The target is the copper chaperone PCu(A)C from Acidisphaera.

Target sequence: MTVRPRFRQVRGRAARALFATGAAALIGTAALAAEPGLTVTDGWLRVIIAGRPAAGYFTVRNDGATPRVLNGARSPACGSLMLHRSTEAGGQERMEMVATATVPAHGTLRFTPGDYHLMCMQPTAAVRPGAKVPVTLTFADGGTVSGNFMVRGAKGQ

Starting nanobody: QVQLQESGGGLVQAGGSLRLSCTYSGQIKSRYPMGWFRQAPGKERETVATISSSGSSTQYADAVKGRFTISRDNAKDTVYLEMNSLKPEDTAVYYCASWYLGPGDILYDNWGQGTQVTVSS

The predicted pose of the binder on its target:
């Protein structure tokens, strides 16, 4: 025996406006911008021919007790920003894509000509000598660190 | 002097598969890293997958991991992108590219013309 109840909506006319006392928003202006234990310094991009890819260089210091694994980079000034390493084999320099680069615990990692570098592919017009370009480095643990990279012409100045 | 030629694009239903090929000629040799990139309407070009010069190391965008496979056959001067389990959000123009550090520390990139991939729901 199944009985389907009929119910009618009764309109209440006694609506009381409750005062919503606004929660006091204690808005601290604390900026939590820095990634603990990671610092990027000496960031620069090398532009030799306008419109061609730019090479990126920097130093990252890890003051923490565990190694940190750099696994990417991005910039609004680059269509793609990828990690590479140059090595010499048999008297010939070779450039190869790398997935990661490790910053040792209590150590540094340098991206320097002839070794590790970033490739900024399809650079925008913002990538010109004398400008500064924001670059964000990404880590396998989800951490990031950012810096403004100085754009330099041939010969690094 | 250097040419990259994509092929294999087209219209495919969601859940389908497609294989892109990129044949390269000129001064590009098996010594350079290569990759696939895509650009959807109104979006910036993004990396899809990259492959080292020997083919021993690959990287994928998170959105395509487990669905796409990049490979290369250096004897045929060809890079492939096997695309499985395609989704409407994979709709884009797909570009093949190579890049290298040339004499005088000049960085070079070379791009194909692109091939359209359209995934219908």
């Amino acid at each position: 025996m199944t009985v389907r109840p009929r119910f009618r909506q009764v309109r209440g006319r006694a609506a009381r406006a409750l005062f919503a006392t606004g929660a006091a928003a204690l808005i601290g202006t604390a900026a939590l911008a820095a990634e603990p234990g990671l610092t990027v310094t000496d960031g620069w991009l090398r532009v030799i021919i306008a419109g061609r890819p730019a090479a990126g260089y920097f130093t990252v210091r890890n003051d923490g007790a565990t190694p940190r694994v750099l696994n990417g980079a991005r910039s609004p000034a680059c269509g793609s920003l990828m990690l590479h390493r140059s090595t010499e084999a048999g008297g010939q320099e070779r450039m190869e894509m790398v997935a990661t680069a490790t910053v040792p615990a209590h150590g540094t990692l340098r991206f320097t000509p002839g070794d590790y570098h970033l490739m900024c592919m399809q650079p925008t017009a913002a990538v010109r000598p004398g400008a500064k370009v924001p670059v964000t480095l990404t880590f396998a643990d989800g951490g990031t660190v950012s810096g403004n990279f100085m754009v330099r012409g041939a010969k690094g100045q | 002097q250097v040419q990259l030629q994509e092929s294999g694009g087209g219209l495919v239903q969601a859940g389908g598969s497609l294989r892109l090929s990129c044949t390269y000629s000129g001064q590009i040799k098996s010594r350079y890293p290569m990759g696939w990139f895509r650009q959807a309407p109104g979006k910036e070009r993004e990396t899809v997958a990259t492959i080292s010069s020997s083919g021993s190391s690959t990287q994928y965008a998170d959105a395509v991991k487990g669905r796409f496979t990049i490979s290369r056959d250096n004897a045929k001067d060809t890079v492939y992108l096997e695309m499985n389990s395609l989704k409407p959000e994979d709709t884009a123009v797909y570009y093949c590219a190579s890049w290298y550090l040339g004499p005088g520390d000049i960085l070079y990139d070379n791009w194909g013309q692109g091939t359209q991939v359209t995934v219908s729901s």

All structures and binding effects described here are computed predictions, not measurements.

If we introduce W99F and I106Y together in the binder's CDR3, we see much looser predicted binding. In the starting design, W99 lies against target M82, H84, M119 and M121 and hydrogen-bonds to H84, while binder I106 meets target I48 and I49. The candidate has no reliable pose, and the two mutations' effects cannot be separated.

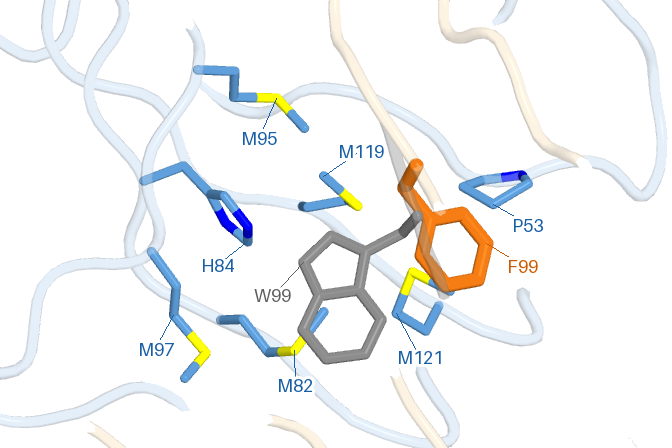
W99F is shown with the old side chain in gray, the new one in orange, and target residues including M82, H84, M119 and M121 in blue. Throughout, dashed lines are the polar contacts of just the one model drawn; some don't hold up in repeat predictions, and the text doesn't count them.

The W99E candidate shows far poorer predicted binding and cannot be placed with confidence. A charged carboxylate probably suits the target's nonpolar methionines much less than a broad indole ring does.

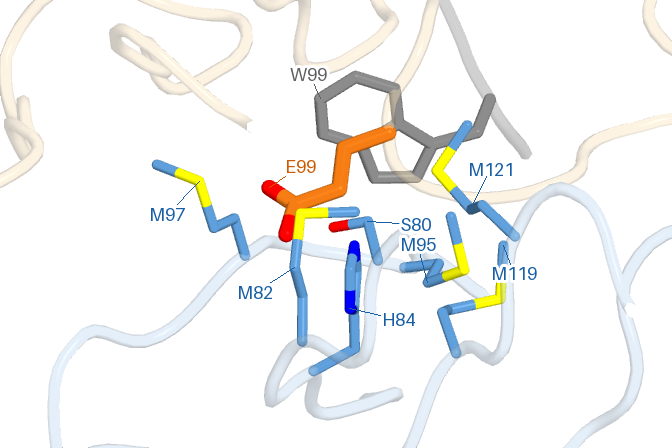
W99E is overlaid on the earlier pose, near target M82, H84, M119 and M121.

The computed affinity of the D109W candidate, set against the working design (still the starting sequence), comes out far behind. Binder D109, in CDR3, touches target P53 and M121. Tryptophan may be too bulky here, though there is no dependable pose to confirm it.

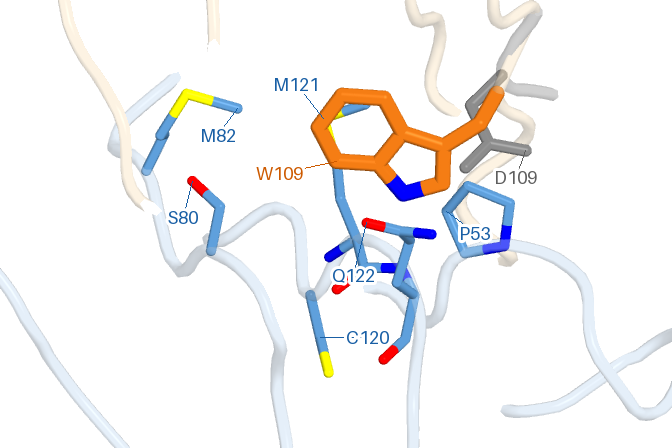
D109W is overlaid on the earlier pose, near target P53, M121 and Q122.

For W99M, the result is a loss in predicted binding. Methionine keeps the contacts with target M82, M119 and M121 and adds M97, but gives up both the packing and the hydrogen bond with H84. Nonpolar contact alone seems unable to replace tryptophan.

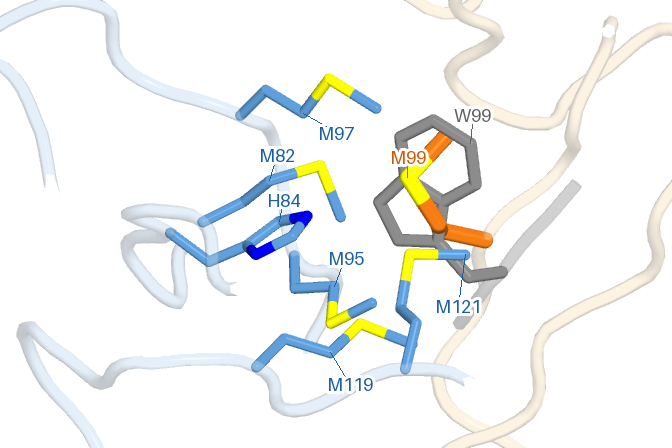
W99M is shown with target M82, H84, M97, M119 and M121.

With D109Y, we see looser modelled binding. Tyrosine keeps target P53 but not M121, which binder F37 now touches. Binder Q59 loses its hydrogen bond to the backbone of target V98, and binder L101 and W111 part from target M95 and Q122, respectively. The larger ring may shift how the whole nanobody sits.

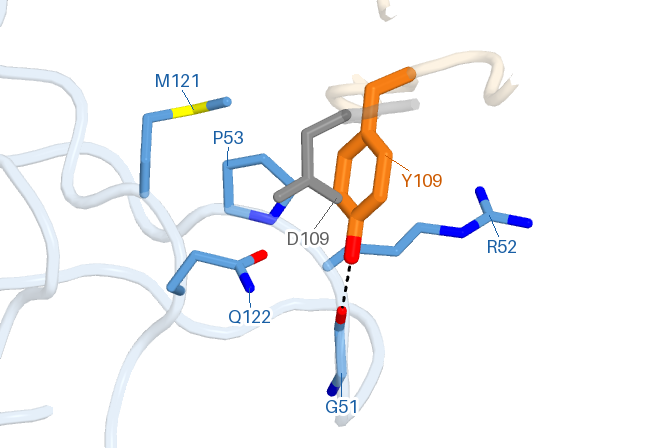
D109Y is shown with target P53, M121 and Q122.

The candidate pairing S52R in CDR2 with Y108A in CDR3 shows far poorer predicted binding. Binder S52 only grazes target E96 and M97, while binder Y108 rests against target R52. No reliable pose emerges, and either mutation could be responsible.

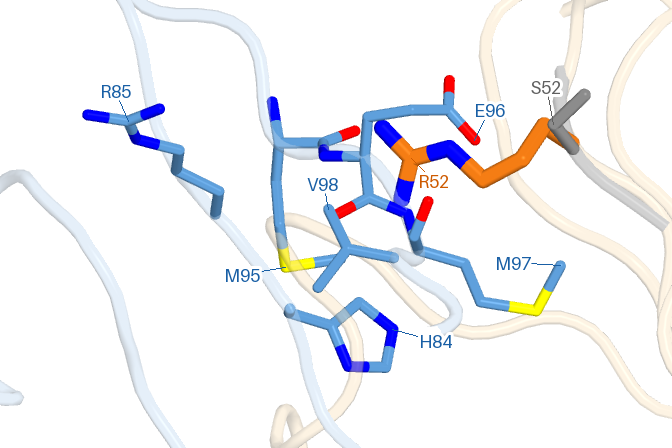
S52R is overlaid on the earlier pose, near target E96 and M97.

The predicted affinity of the L107N candidate comes out far behind the working design. Binder L107, in CDR3, covers a nonpolar patch formed by target P53, A54, A55 and M119. The candidate has no trustworthy pose, plausibly because burying a polar amide there is costly.

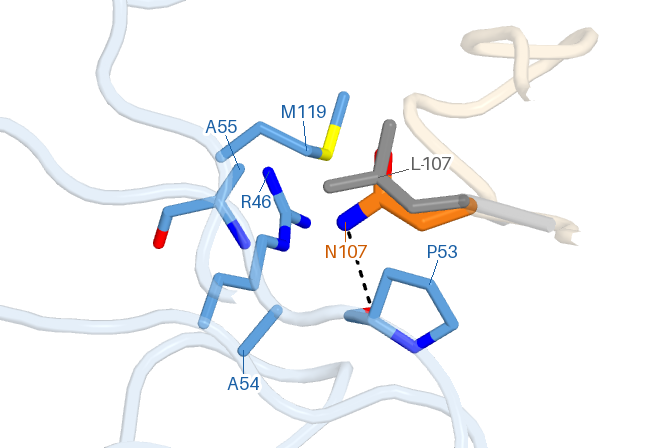
L107N is shown with target P53, A54, A55 and M119.

For R31P in CDR1, the result is a gain in predicted binding. Neither arginine nor proline makes steady contact with the target. Nearby, binder P33 gains contact with target M97, while binder D109 loses target M121. Proline may favor a useful loop shape, but the contacts do not settle the cause. R31P joins the working design.

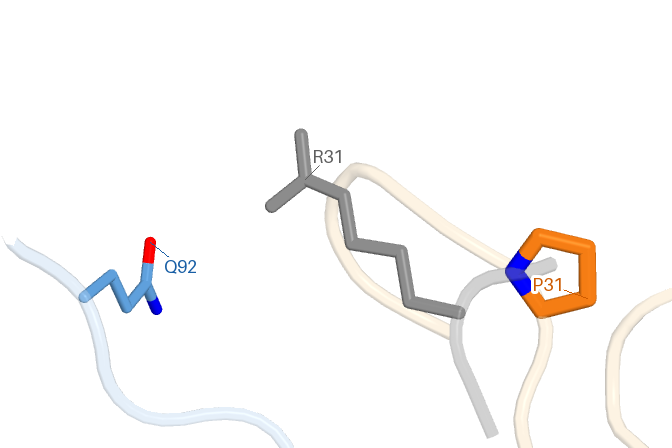
R31P is shown with target Q92.

If we introduce I106D, predicted binding becomes much looser. Isoleucine lies against the target's loop residues I48 and I49, and aspartate yields no reliable pose. A charge is probably a poor partner for these two hydrocarbon side chains.

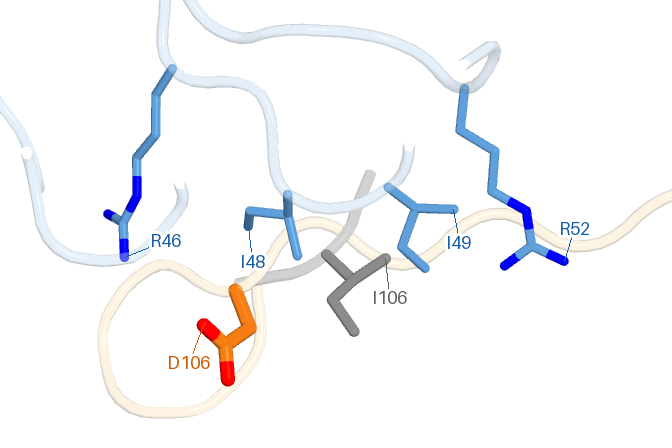
I106D is shown with target R46, I48, I49 and R52.

The S53H candidate shows far poorer computed binding. This CDR2 serine hydrogen-bonds to target E96 through both backbone and side chain. Histidine holds no steady contact, and binder P33 also loses target M97. The small hydroxyl appears to allow a close approach that the ring cannot.

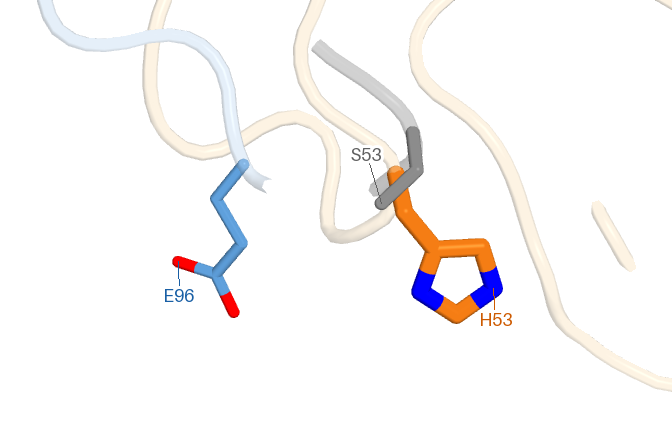
S53H is shown with target E96.

With W99F alone, predicted affinity comes out far behind the working design. Binder W99 now touches target M82, H84, M95, M97, M119 and M121, whereas the candidate cannot be reliably placed. Phenylalanine is smaller and lacks the ring NH that can bond to H84, so being aromatic is apparently not enough.

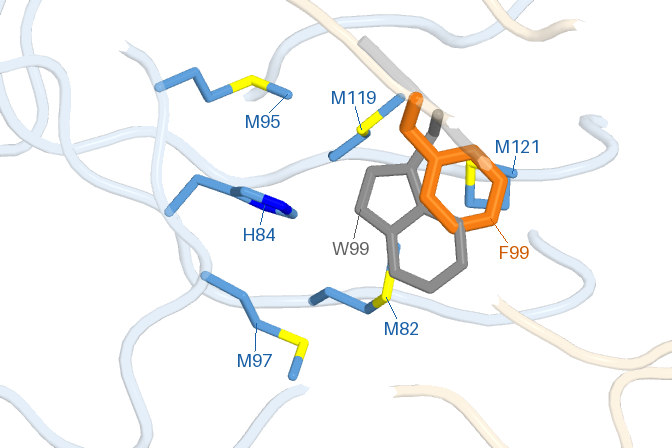
W99F is shown with target H84 and the surrounding M82, M95, M97, M119 and M121.

For L107A, the result is a gain in modelled binding. Alanine keeps target P53 and M119 while releasing A55 and M95. Binder L101 trades target E93 for H117, and binder D105 gains a hydrogen bond to target Y57 and contact with P113. Binder W99 and I106 lose target M97 and I49, respectively. A small side chain that stays nonpolar, unlike asparagine, may let CDR3 settle more comfortably. L107A is carried forward.

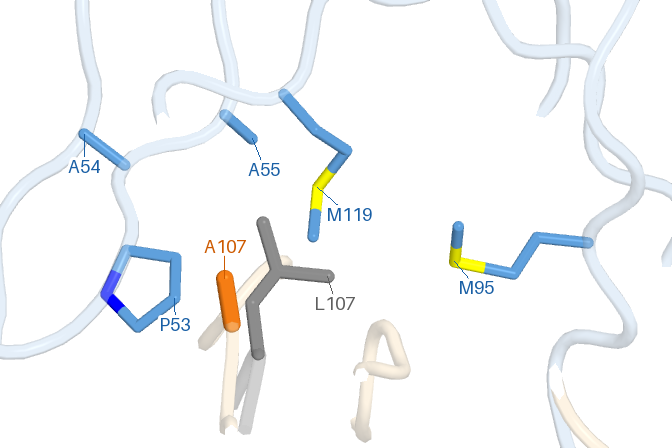
L107A is shown with target P53, A55, M95 and M119.

If we introduce S52K, predicted binding holds about steady. Lysine lies along target E96 and M97, which serine only brushes, and binder W99 regains target M97. The added contact brings no clear benefit, so the working design keeps S52.

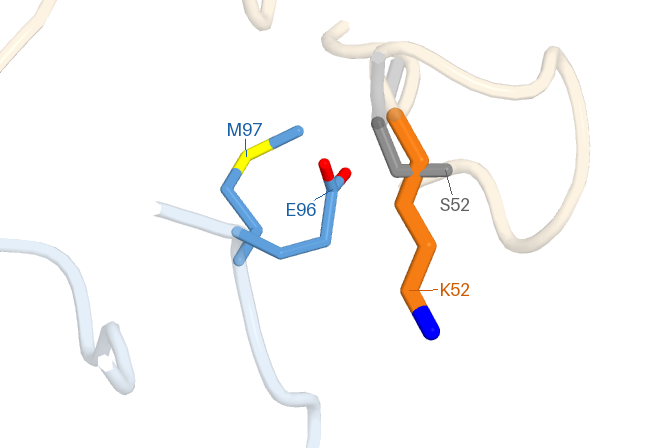
S52K is shown with target E96 and M97.

The A107V candidate shows poorer predicted binding. Valine adds target A54 and A55 to alanine's contacts. Binder T47 and S52 gain hydrogen bonds to target S80 and E96, respectively, and binder T50 reaches target M82, while binder P33 loses target M97. These mostly added contacts do not explain the decline, though it fits a preference for minimal bulk here.

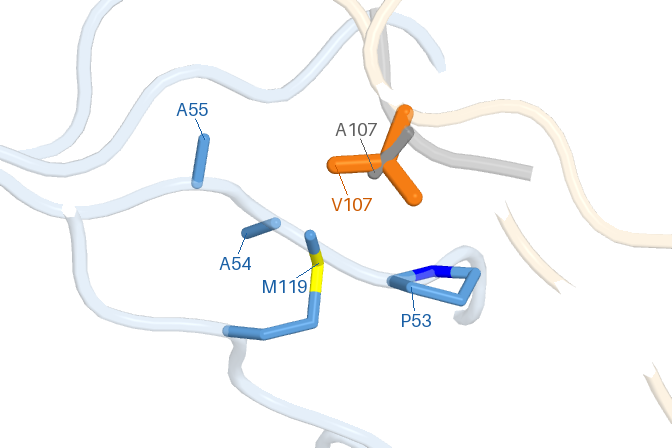
A107V is shown with target P53, A54, A55 and M119.

With S57T in CDR2 and L101W in CDR3, computed affinity comes out ahead of the working design. Threonine skims target M97, as serine does, and also A99. Tryptophan keeps leucine's contacts with target M95 and H117, adds E93 and R94, and hydrogen-bonds to S86. Binder S30 gains a hydrogen bond to target R94, and binder I106 and Y108 recover target I49 and R52, while binder D105 loses target Y57 and P113. The contacts change most around the tryptophan, but neither mutation is tested alone. Both enter the working design.

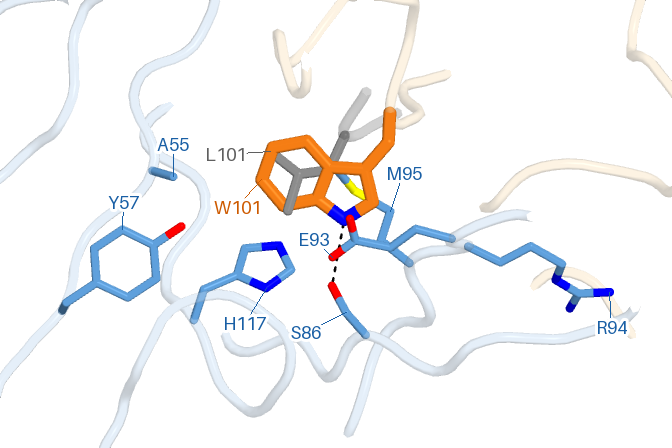
L101W is shown with target S86, E93, R94, M95 and H117.

For D109G, the result is a loss in predicted binding. Glycine retains little of aspartate's contact with target P53, and the bond from binder S30 to target R94 disappears. Together with the aromatic replacements, this suggests that the position suits a side chain of moderate size.

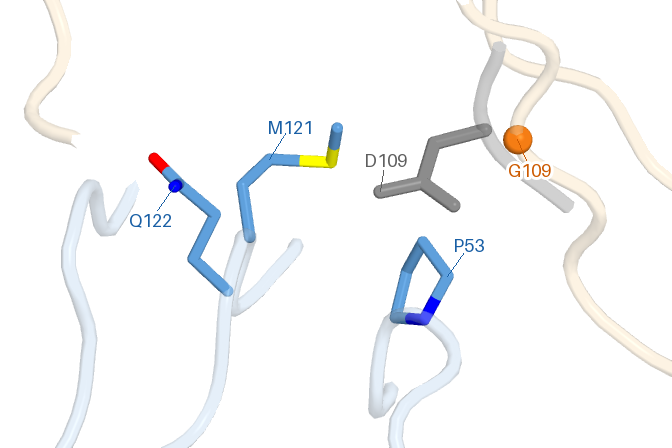
D109G is shown with target P53, M121 and Q122.

If we introduce Y100W and I106M in CDR3, we see much looser predicted binding. Little changes locally: binder residue 100 still only grazes target M95, and the new methionine still meets target I48 and I49. Elsewhere, binder W99 trades target M119 for M95, and binder S30 and W101 both lose target R94. The cost may lie in this rearrangement, which cannot be assigned to either mutation.

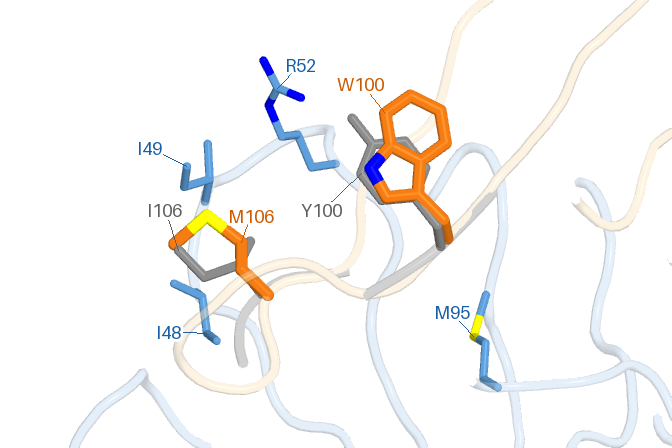
Y100W and I106M are shown with target I48, I49, R52 and M95.

The W101V candidate shows poorer modelled binding. Valine touches target M95, H117 and M119 but loses E93, R94 and the hydrogen bond to S86. Binder S30 and I106 also lose target R94 and I49. In exchange, binder S52 meets target M97, and binder D105 leaves the like-charged target E93 to touch R46 and bond to Y57. These gains apparently do not replace the reach and hydrogen bond of the indole.

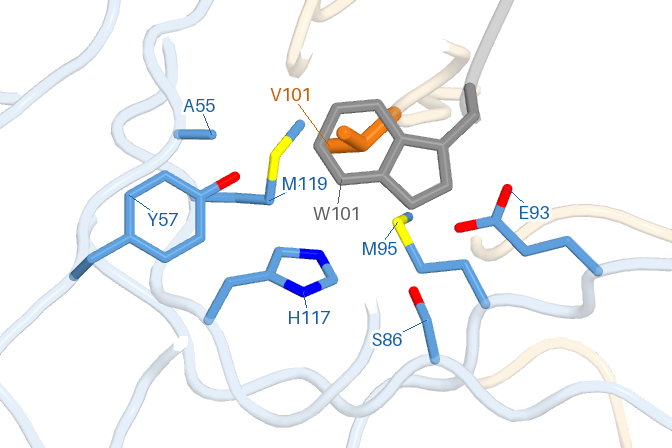
W101V is shown with target S86, E93, M95, H117 and M119.

The best design overall carries R31P, S57T, L101W and L107A. It is predicted to bind far better than the start, with a confidently modelled interface.

Final sequence: QVQLQESGGGLVQAGGSLRLSCTYSGQIKSPYPMGWFRQAPGKERETVATISSSGSTTQYADAVKGRFTISRDNAKDTVYLEMNSLKPEDTAVYYCASWYWGPGDIAYDNWGQGTQVTVSS

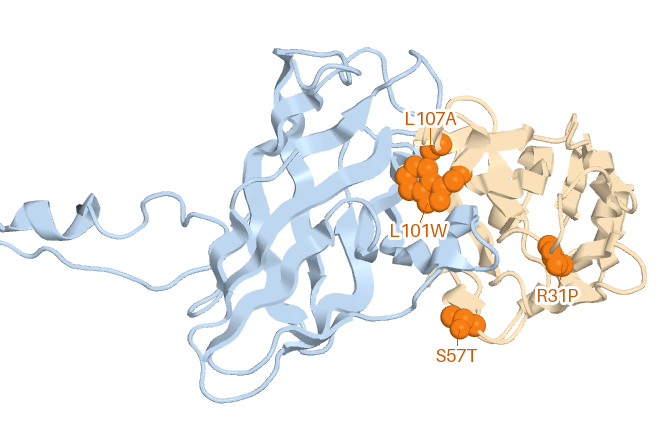
The final complex is shown with the target in pale blue, the binder in pale orange, and the side chains from R31P, S57T, L101W and L107A as orange spheres.

The predictions favor a binder built around two CDR3 tryptophans, each combining a broad surface with a hydrogen bond. Binder W99 sits among target M82, M119 and M121 and bonds to H84. Binder W101 spans target E93, R94, M95 and H117 and bonds to S86. Around them, the favored binder residues are a nonpolar isoleucine at 106 facing target I48 and I49, a small alanine at 107 facing target P53 and M119, and a medium-sized aspartate at 109 beside target P53. Outside CDR3, they are serine at 53, bonded to target E96, and proline at 31, which seems to act indirectly.

On the binder, the predictions argue against replacing W99, even with another aromatic or nonpolar residue, and against shrinking W101 to valine. They also disfavor negative charge at 106, polarity or extra bulk at 107, histidine at 53, and large rings or glycine at 109. Extra contact alone, as with lysine at 52 or valine at 107, does not ensure better predicted binding.